# Substitutions in a minibinder against a Mesorhizobium transcriptional regulator

The target was a winged helix-turn-helix transcriptional regulator from an unclassified Mesorhizobium, possibly a single domain of it. Its site was a largely helical surface, hydrophobic in the middle and flanked by charged side chains.

Target sequence: MVSKTSKGRCVEACEFLEAVGNPTRLLVLAHLLDGEQSVNELLEKVGSNHTQAALSQNLAKLRRAGLVSTRRESQWIYYSCDSPAVRQLLAFLEDTFGDLRPKASHRAAHVSR

Starting binder, 67 residues: SREELELLKKNLKYMVEAAEKQIEKSKAAIERDGSEENKEKLERAKRMRKLFREAYEEVDEALKELN

Predicted complex (target, then binder):
């Protein structure tokens, strides 16, 4: 942070929107707002359509944008998100477009049986 | 690039309009149910509208500087 020019603030806004304007990255952020996760835990939650390498690339994009942090514990790396901007954006998106995560459909299917 | 900024500007305009729609929807919901949840939806939509509007203005200004 931070350019004082309009061009510099535009770059920051573009970087934020580019980082969050991807279905996989939005889903990752939604899970990380609930608590820190390892790459393997995130891979389980975002679904089998993703490889660990592709997920790691998405996490790197989020880290470069300053939206996630890492913590090392022994041989494990955990990702977390504590960005108020991300929290507000995701809550707005869910208010406007509905739940972004498949977790609700899993619980609803179980209950309806 | 100019093409990237133009696309971003268009997307921001869409998001401003979505936030405005959510504001109206939330106001109507509060009239039927003044819960804290509905009040938070309204305030969140207002904050997001402000963020998208400010980003729109910055992108628009940057585009004018490119000409």
């Amino acid at each position: 942070m931070v350019s004082k020019t309009s061009k510099g603030r535009c770059v920051e806004a573009c970087e934020f929107l580019e980082a969050v304007g991807n279905p996989t990255r939005l889903l990752v952020l939604a899970h990380l707002l609930d608590g820190e996760q390892s790459v393997n835990e995130l891979l389980e939650k975002v679904g089998s359509n993703h490889t660990q390498a592709a997920l790691s690339q998405n996490l790197a994009k989020l880290r470069r944008a300053g939206l996630v942090s890492t913590r090392r514990e022994s041989q494990w790396i955990y990702y977390s998100c504590d960005s108020p901007a991300v929290r507000q954006l995701l809550a707005f998106l869910e208010d406007t477009f509905g739940d972004l995560r498949p977790k609700a459909s899993h619980r609803a299917a179980h209950v309806s049986r | 690039s100019r093409e990237e900024l133009e696309l971003l500007k268009k997307n921001l305009k869409y998001m401003v309009e979505a936030a405005e729609k959510q504001i109206e929807k939330s106001k109507a919901a509060i009239e039927r149910d003044g819960s804290e949840e509905n009040k938070e939806k309204l305030e969140r939509a207002k904050r997001m509208r402000k963020l998208f509007r400010e980003a729109y203005e910055e992108v628009d200004e940057a585009l004018k500087e490119l000409n």

Two binder helices covered the site, meeting target Leu17, Leu89 and Phe92 and forming salt bridges to target Arg9 and Asp95. All structures described here, and all gains and losses, were estimated by computation rather than measured.

## Round 1: phenylalanine 52 to leucine, glutamate 58 to leucine

On the binder's second helix, Phe52 lay against target Leu89 and Phe92, while Glu58 paired with target Arg9. With leucine at both positions, the variant ranked far worse than the starting design and had no reliable pose. Lost aromatic packing or the lost charge pair could have been responsible.

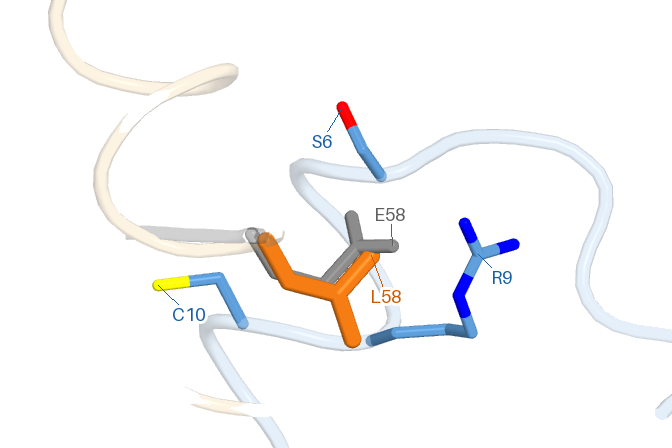
Glutamate 58 to leucine beside target Ser6, Arg9 and Cys10, with the old side chain gray, the new one orange and target residues blue. Dashes in these pictures mark polar contacts in a single prediction; the discussion ignores those that don't recur across predictions.

## Round 2: methionine 48 to arginine, alanine 55 to tyrosine

Also on the second helix, Met48 rested on target Gln88, Leu89 and Phe92, and Ala55 grazed target Ala13. The pair underperformed badly in silico. The binder could not be placed confidently, perhaps because arginine brought charge into a nonpolar patch or tyrosine lacked room.

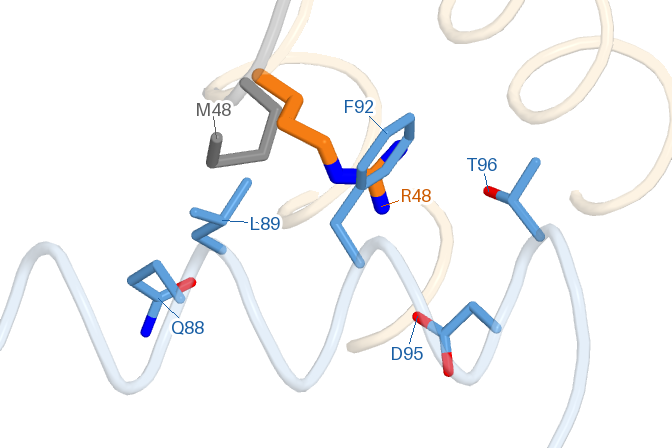
Methionine 48 to arginine, overlaid on the earlier pose near target Gln88, Leu89 and Phe92.

## Round 3: glutamate 3 to arginine, glutamate 54 to methionine

Neither binder glutamate, one on each helix, touched the target consistently. This variant was a better predicted binder and became the parent sequence, the basis for further substitutions. Arg3 stayed out of contact, but Met54 settled against target Arg9, Cys10 and Ala13. That added packing was the likelier cause, although it was not tested alone.

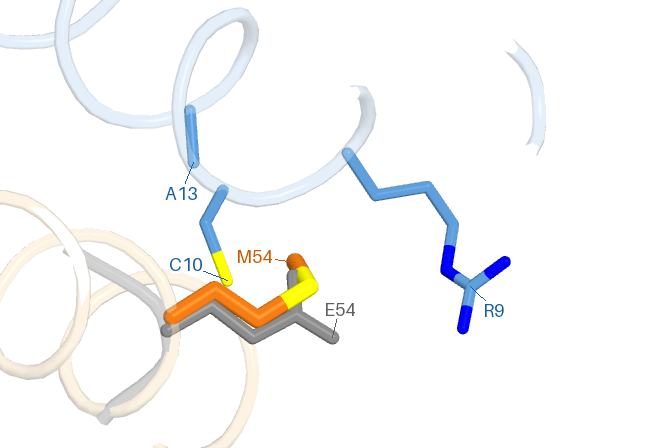
Glutamate 54 to methionine near target Arg9, Cys10 and Ala13, with the old binder overlaid on the new pose.

## Round 4: lysine 25 to methionine, methionine 54 to tryptophan

Binder Lys25, on the first helix, brushed target Asp95, and Met54 held the contacts just described. Substituting both gave a much poorer predicted binder, with no dependable pose. The rigid indole may not have fitted where flexible methionine did, and removing a positive charge near Asp95 may also have mattered.

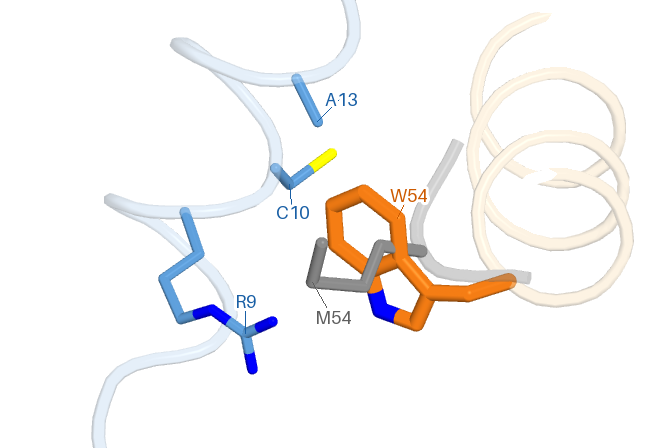
Methionine 54 to tryptophan beside target Arg9, Cys10 and Ala13.

## Round 5: leucine 12 to alanine, valine 59 to alanine

In the parent sequence, Leu12 only skimmed target Leu17, as Val59 did target Cys14. The double alanine variant outperformed it in silico and was carried forward. Ala12 kept a marginal contact and Ala59 had no steady one, but binder Ala55 now met target Leu17, and binder Glu61 formed a salt bridge with target Lys7. Smaller side chains may have let the helices seat more closely.

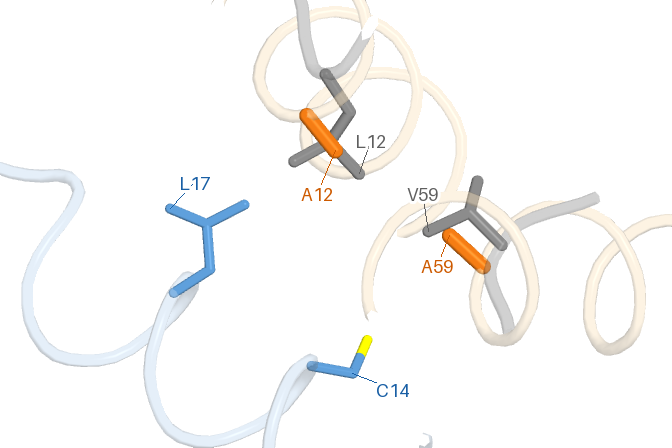
Leucine 12 to alanine and valine 59 to alanine, with target Cys14 and Leu17.

## Round 6: methionine 15 to glutamine, phenylalanine 52 to serine

Binder Met15 and Phe52 converged on target Phe92 from different helices, with Phe52 also reaching target Leu17 and Leu89. The polar replacements ranked far worse and yielded no convincing complex, probably because they stripped hydrophobic surface from the center of the interface.

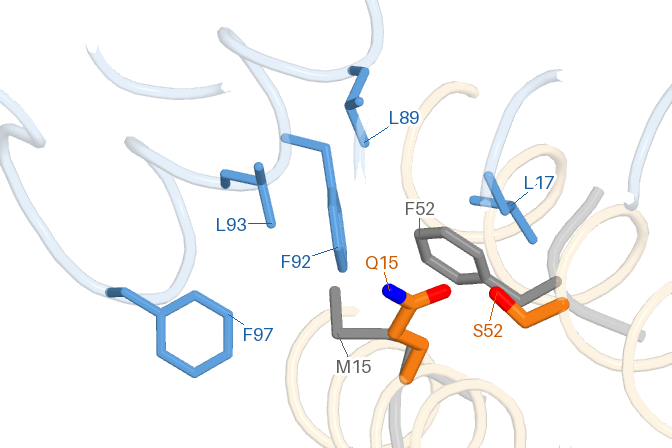
Phenylalanine 52 to serine and methionine 15 to glutamine, among target Leu17, Leu89 and Phe92.

## Round 7: arginine 47 to asparagine, leucine 51 to tyrosine

On the second helix, Arg47 hydrogen-bonded to target Gln88, and Leu51 covered target Ala13 and Phe16. The result was a far poorer predicted binder. Asn47, probably too short, lost contact, while Tyr51 kept only Ala13. A salt bridge between binder Glu58 and target Lys7 also disappeared, suggesting a wider shift.

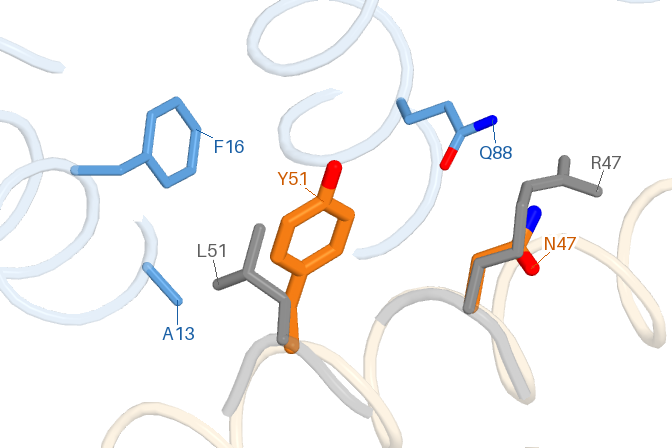
Leucine 51 to tyrosine and arginine 47 to asparagine, with target Ala13, Phe16 and Gln88.

## Round 8: methionine 54 to leucine, alanine 55 to valine

Binder Met54 touched target Cys10 and Ala13, and its neighbor Ala55 faced target Ala13 and Leu17. These modest substitutions underperformed heavily in silico. Val55 kept alanine's partners, but Leu54 disengaged, binder Glu58 and Glu61 lost their salt bridges to target Lys7, and Glu58 left target Val11. Leucine may have lacked reach, or valine may have wedged the helix outward.

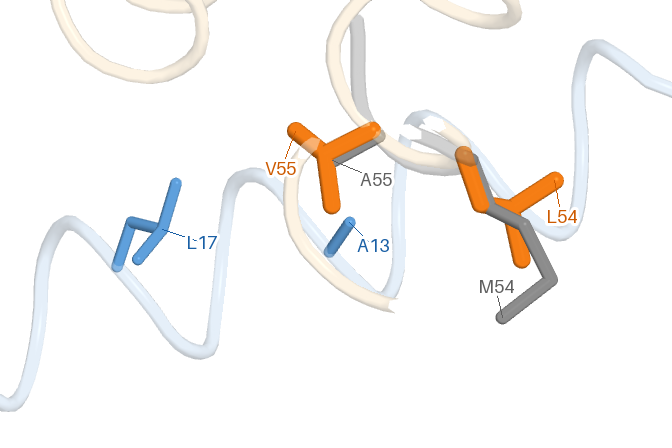
Alanine 55 to valine and methionine 54 to leucine near target Ala13 and Leu17, with the old binder overlaid on the new pose.

## Round 9: asparagine 11 to leucine, methionine 15 to leucine

On the first helix, Asn11 had no lasting target contact, whereas Met15 leaned on target Phe92. The two leucines ranked better and entered the parent sequence. Leu11 packed against target Leu17, while Leu15 only grazed target Leu17 and Leu93. Extra hydrophobic cover for Leu17 plausibly helped, though the two contributions could not be separated.

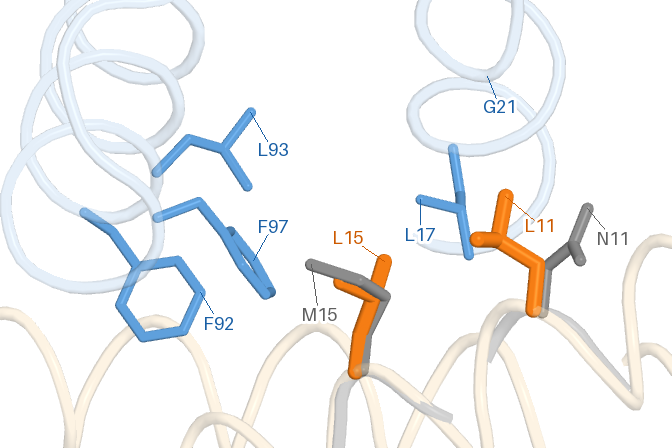
Methionine 15 to leucine and asparagine 11 to leucine, near target Leu17, Phe92 and Leu93.

## Round 10: arginine 44 to isoleucine, alanine 59 to valine

Binder Arg44 stretched across target Gln88, Ala91 and Phe92 and paired with Asp95; binder Ala59 now lightly touched target Cys14. The variant ranked far below the parent sequence. Ile44 retained only Gln88 and Phe92, and binder Leu51 lost target Ala13. Binder Lys41 took up a salt bridge to Asp95, apparently without making up for arginine. Val59 remained marginal, but it partly reversed round 5 and may have contributed.

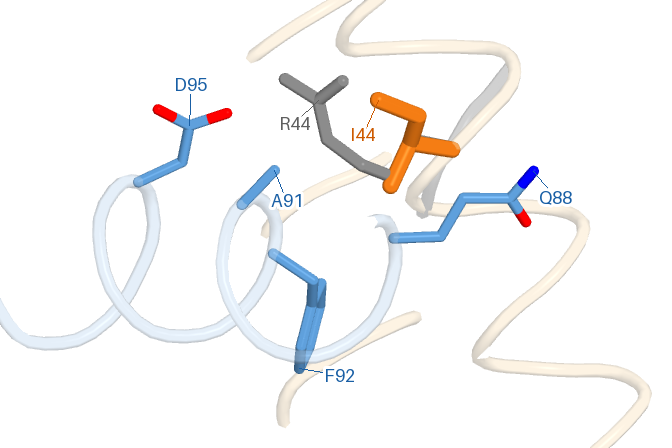
Arginine 44 to isoleucine beside target Gln88, Ala91, Phe92 and Asp95.

## Round 11: glutamine 22 to tyrosine, phenylalanine 52 to tyrosine

Binder Gln22 lay along target Phe92 and Asp95, and binder Phe52 sat among target Leu17, Leu89 and Phe92. Two tyrosines made a much poorer predicted binder that lacked a credible pose. Burying a hydroxyl at 52 or crowding position 22 could explain it.

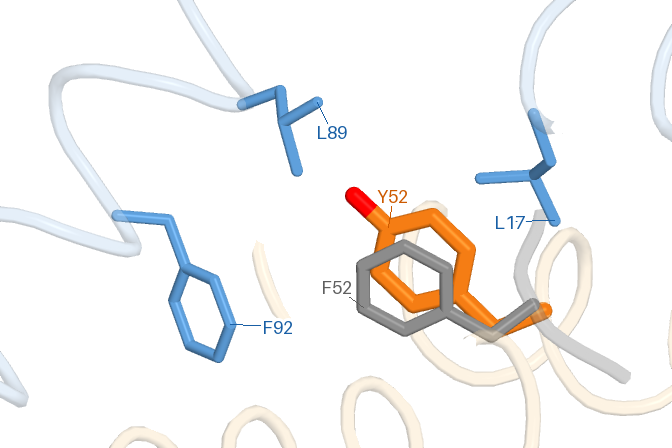
Phenylalanine 52 to tyrosine among target Leu17, Leu89 and Phe92.

## Round 12: arginine 47 to histidine, alanine 55 to aspartate

Binder Arg47 supplied the hydrogen bond to target Gln88, while Ala55 nestled against target Ala13, Cys14 and Leu17. In silico, this combination underperformed severely, and no clear binding mode emerged. A carboxylate would be costly to bury in that nonpolar spot, and histidine probably lacked arginine's reach.

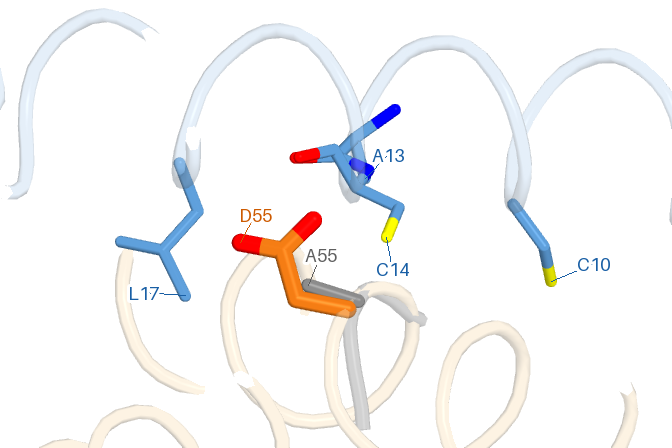
Alanine 55 to aspartate, overlaid on the earlier pose near target Ala13, Cys14 and Leu17.

## Round 13: leucine 7 to serine, lysine 21 to arginine

Both positions lay on the binder's first helix, without steady target contacts. The variant outperformed the parent sequence in silico and replaced it. Neither Ser7 nor Arg21 engaged the target, so the contacts did not explain the gain.

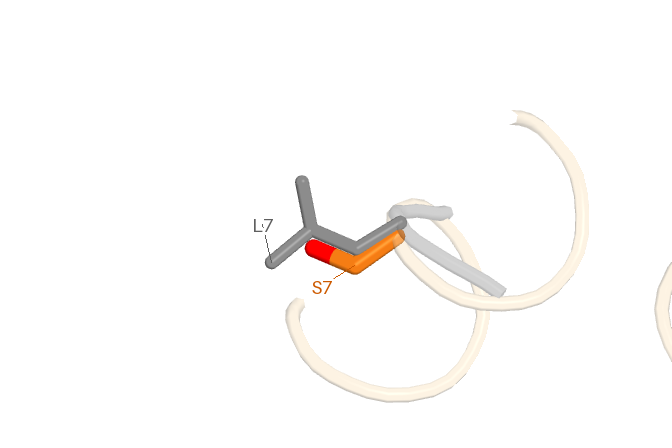
Leucine 7 to serine, with no target residue near enough to draw.

## Round 14: leucine 15 to arginine, alanine 18 to arginine

Binder Leu15 skimmed target Leu17 and Leu93, and binder Ala18 just reached target Phe92, Thr96 and Phe97. With two arginines the design ranked far worse, and its placement became uncertain. Light as those contacts were, their mostly nonpolar surroundings probably could not accommodate long, charged side chains.

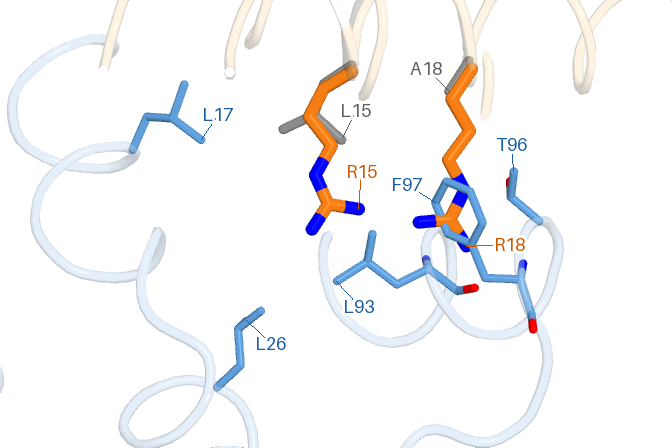
Leucine 15 to arginine and alanine 18 to arginine, overlaid on the earlier pose near target Leu17, Leu93, Thr96 and Phe97.

## Round 15: alanine 55 to valine, glutamate 58 to histidine

Binder Ala55 faced target Ala13, Cys14 and Leu17; binder Glu58 paired with target Lys7 and lay over Cys10, Val11 and Cys14. The variant was a poorer predicted binder. Val55 preserved its contacts, but His58 kept only the cysteines, and binder Leu51 and Met54 both lost target Ala13. The missing salt bridge probably mattered, and the neighboring losses, as in round 8, hinted that valine propped the helix away.

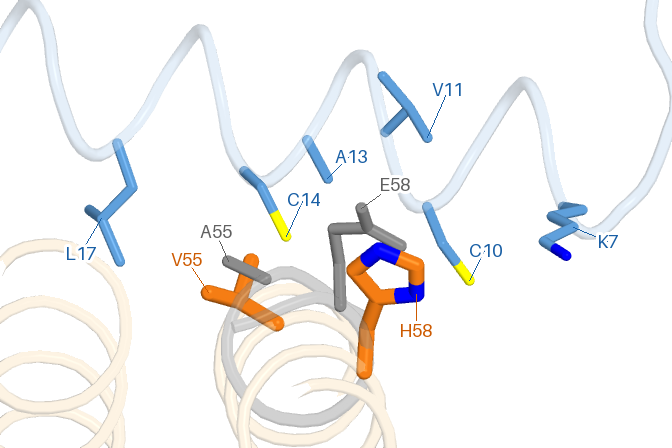
Alanine 55 to valine and glutamate 58 to histidine, with target Lys7, Cys10, Ala13, Cys14 and Leu17.

## Round 16: leucine 8 to methionine, leucine 15 to lysine

On the first helix, Leu8 rested against target Cys14, Leu17 and Glu18, with Leu15 at the fringe of target Leu17 and Leu93. The pair ranked far worse, giving no trustworthy pose. Charge at position 15 was again a suspect, although an effect of Met8 could not be excluded.

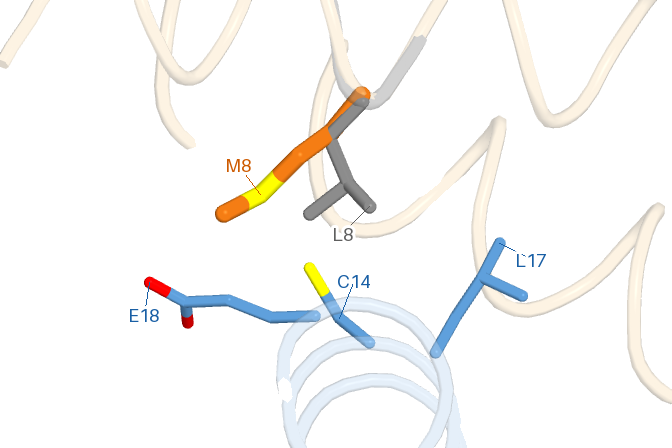
Leucine 8 to methionine, overlaid on the earlier pose near target Cys14, Leu17 and Glu18.

## The resulting design

The best design came from round 13 and also carried the substitutions of rounds 3, 5 and 9. It ranked far better than the start and had a confidently predicted interface.

Final sequence: SRRELESLKKLAKYLVEAAERQIEKSKAAIERDGSEENKEKLERAKRMRKLFRMAYEEADEALKELN

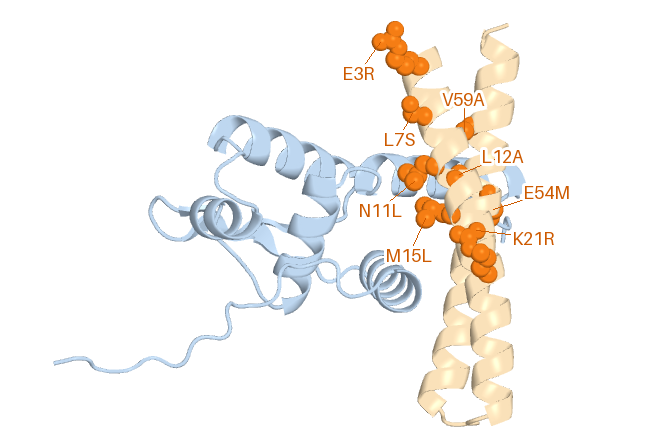
The final complex, with the target pale blue, the binder pale orange and side chains that differ from the start as orange spheres.

## What the predictions favored

Because substitutions came in pairs, preferences at single positions remained inferences. The predictions favored a hydrophobic center, with binder Met48 and Phe52 against target Leu89 and Phe92, binder Leu8 and Leu11 on target Leu17, and binder Leu51 over target Ala13 and Phe16. Shape appeared to matter too: flexible methionine suited binder position 54, and small alanine suited 55, as it did 12 and 59.

Around that center, they favored charged side chains with enough reach: binder Arg44 to target Asp95, Arg47 to target Gln88, and Glu58 and Glu61 to target Lys7. They disfavored variants that replaced Arg44, Arg47 or Glu58, put polar or charged groups at binder positions 15, 18, 48 or 52, or placed anything larger than alanine at 55.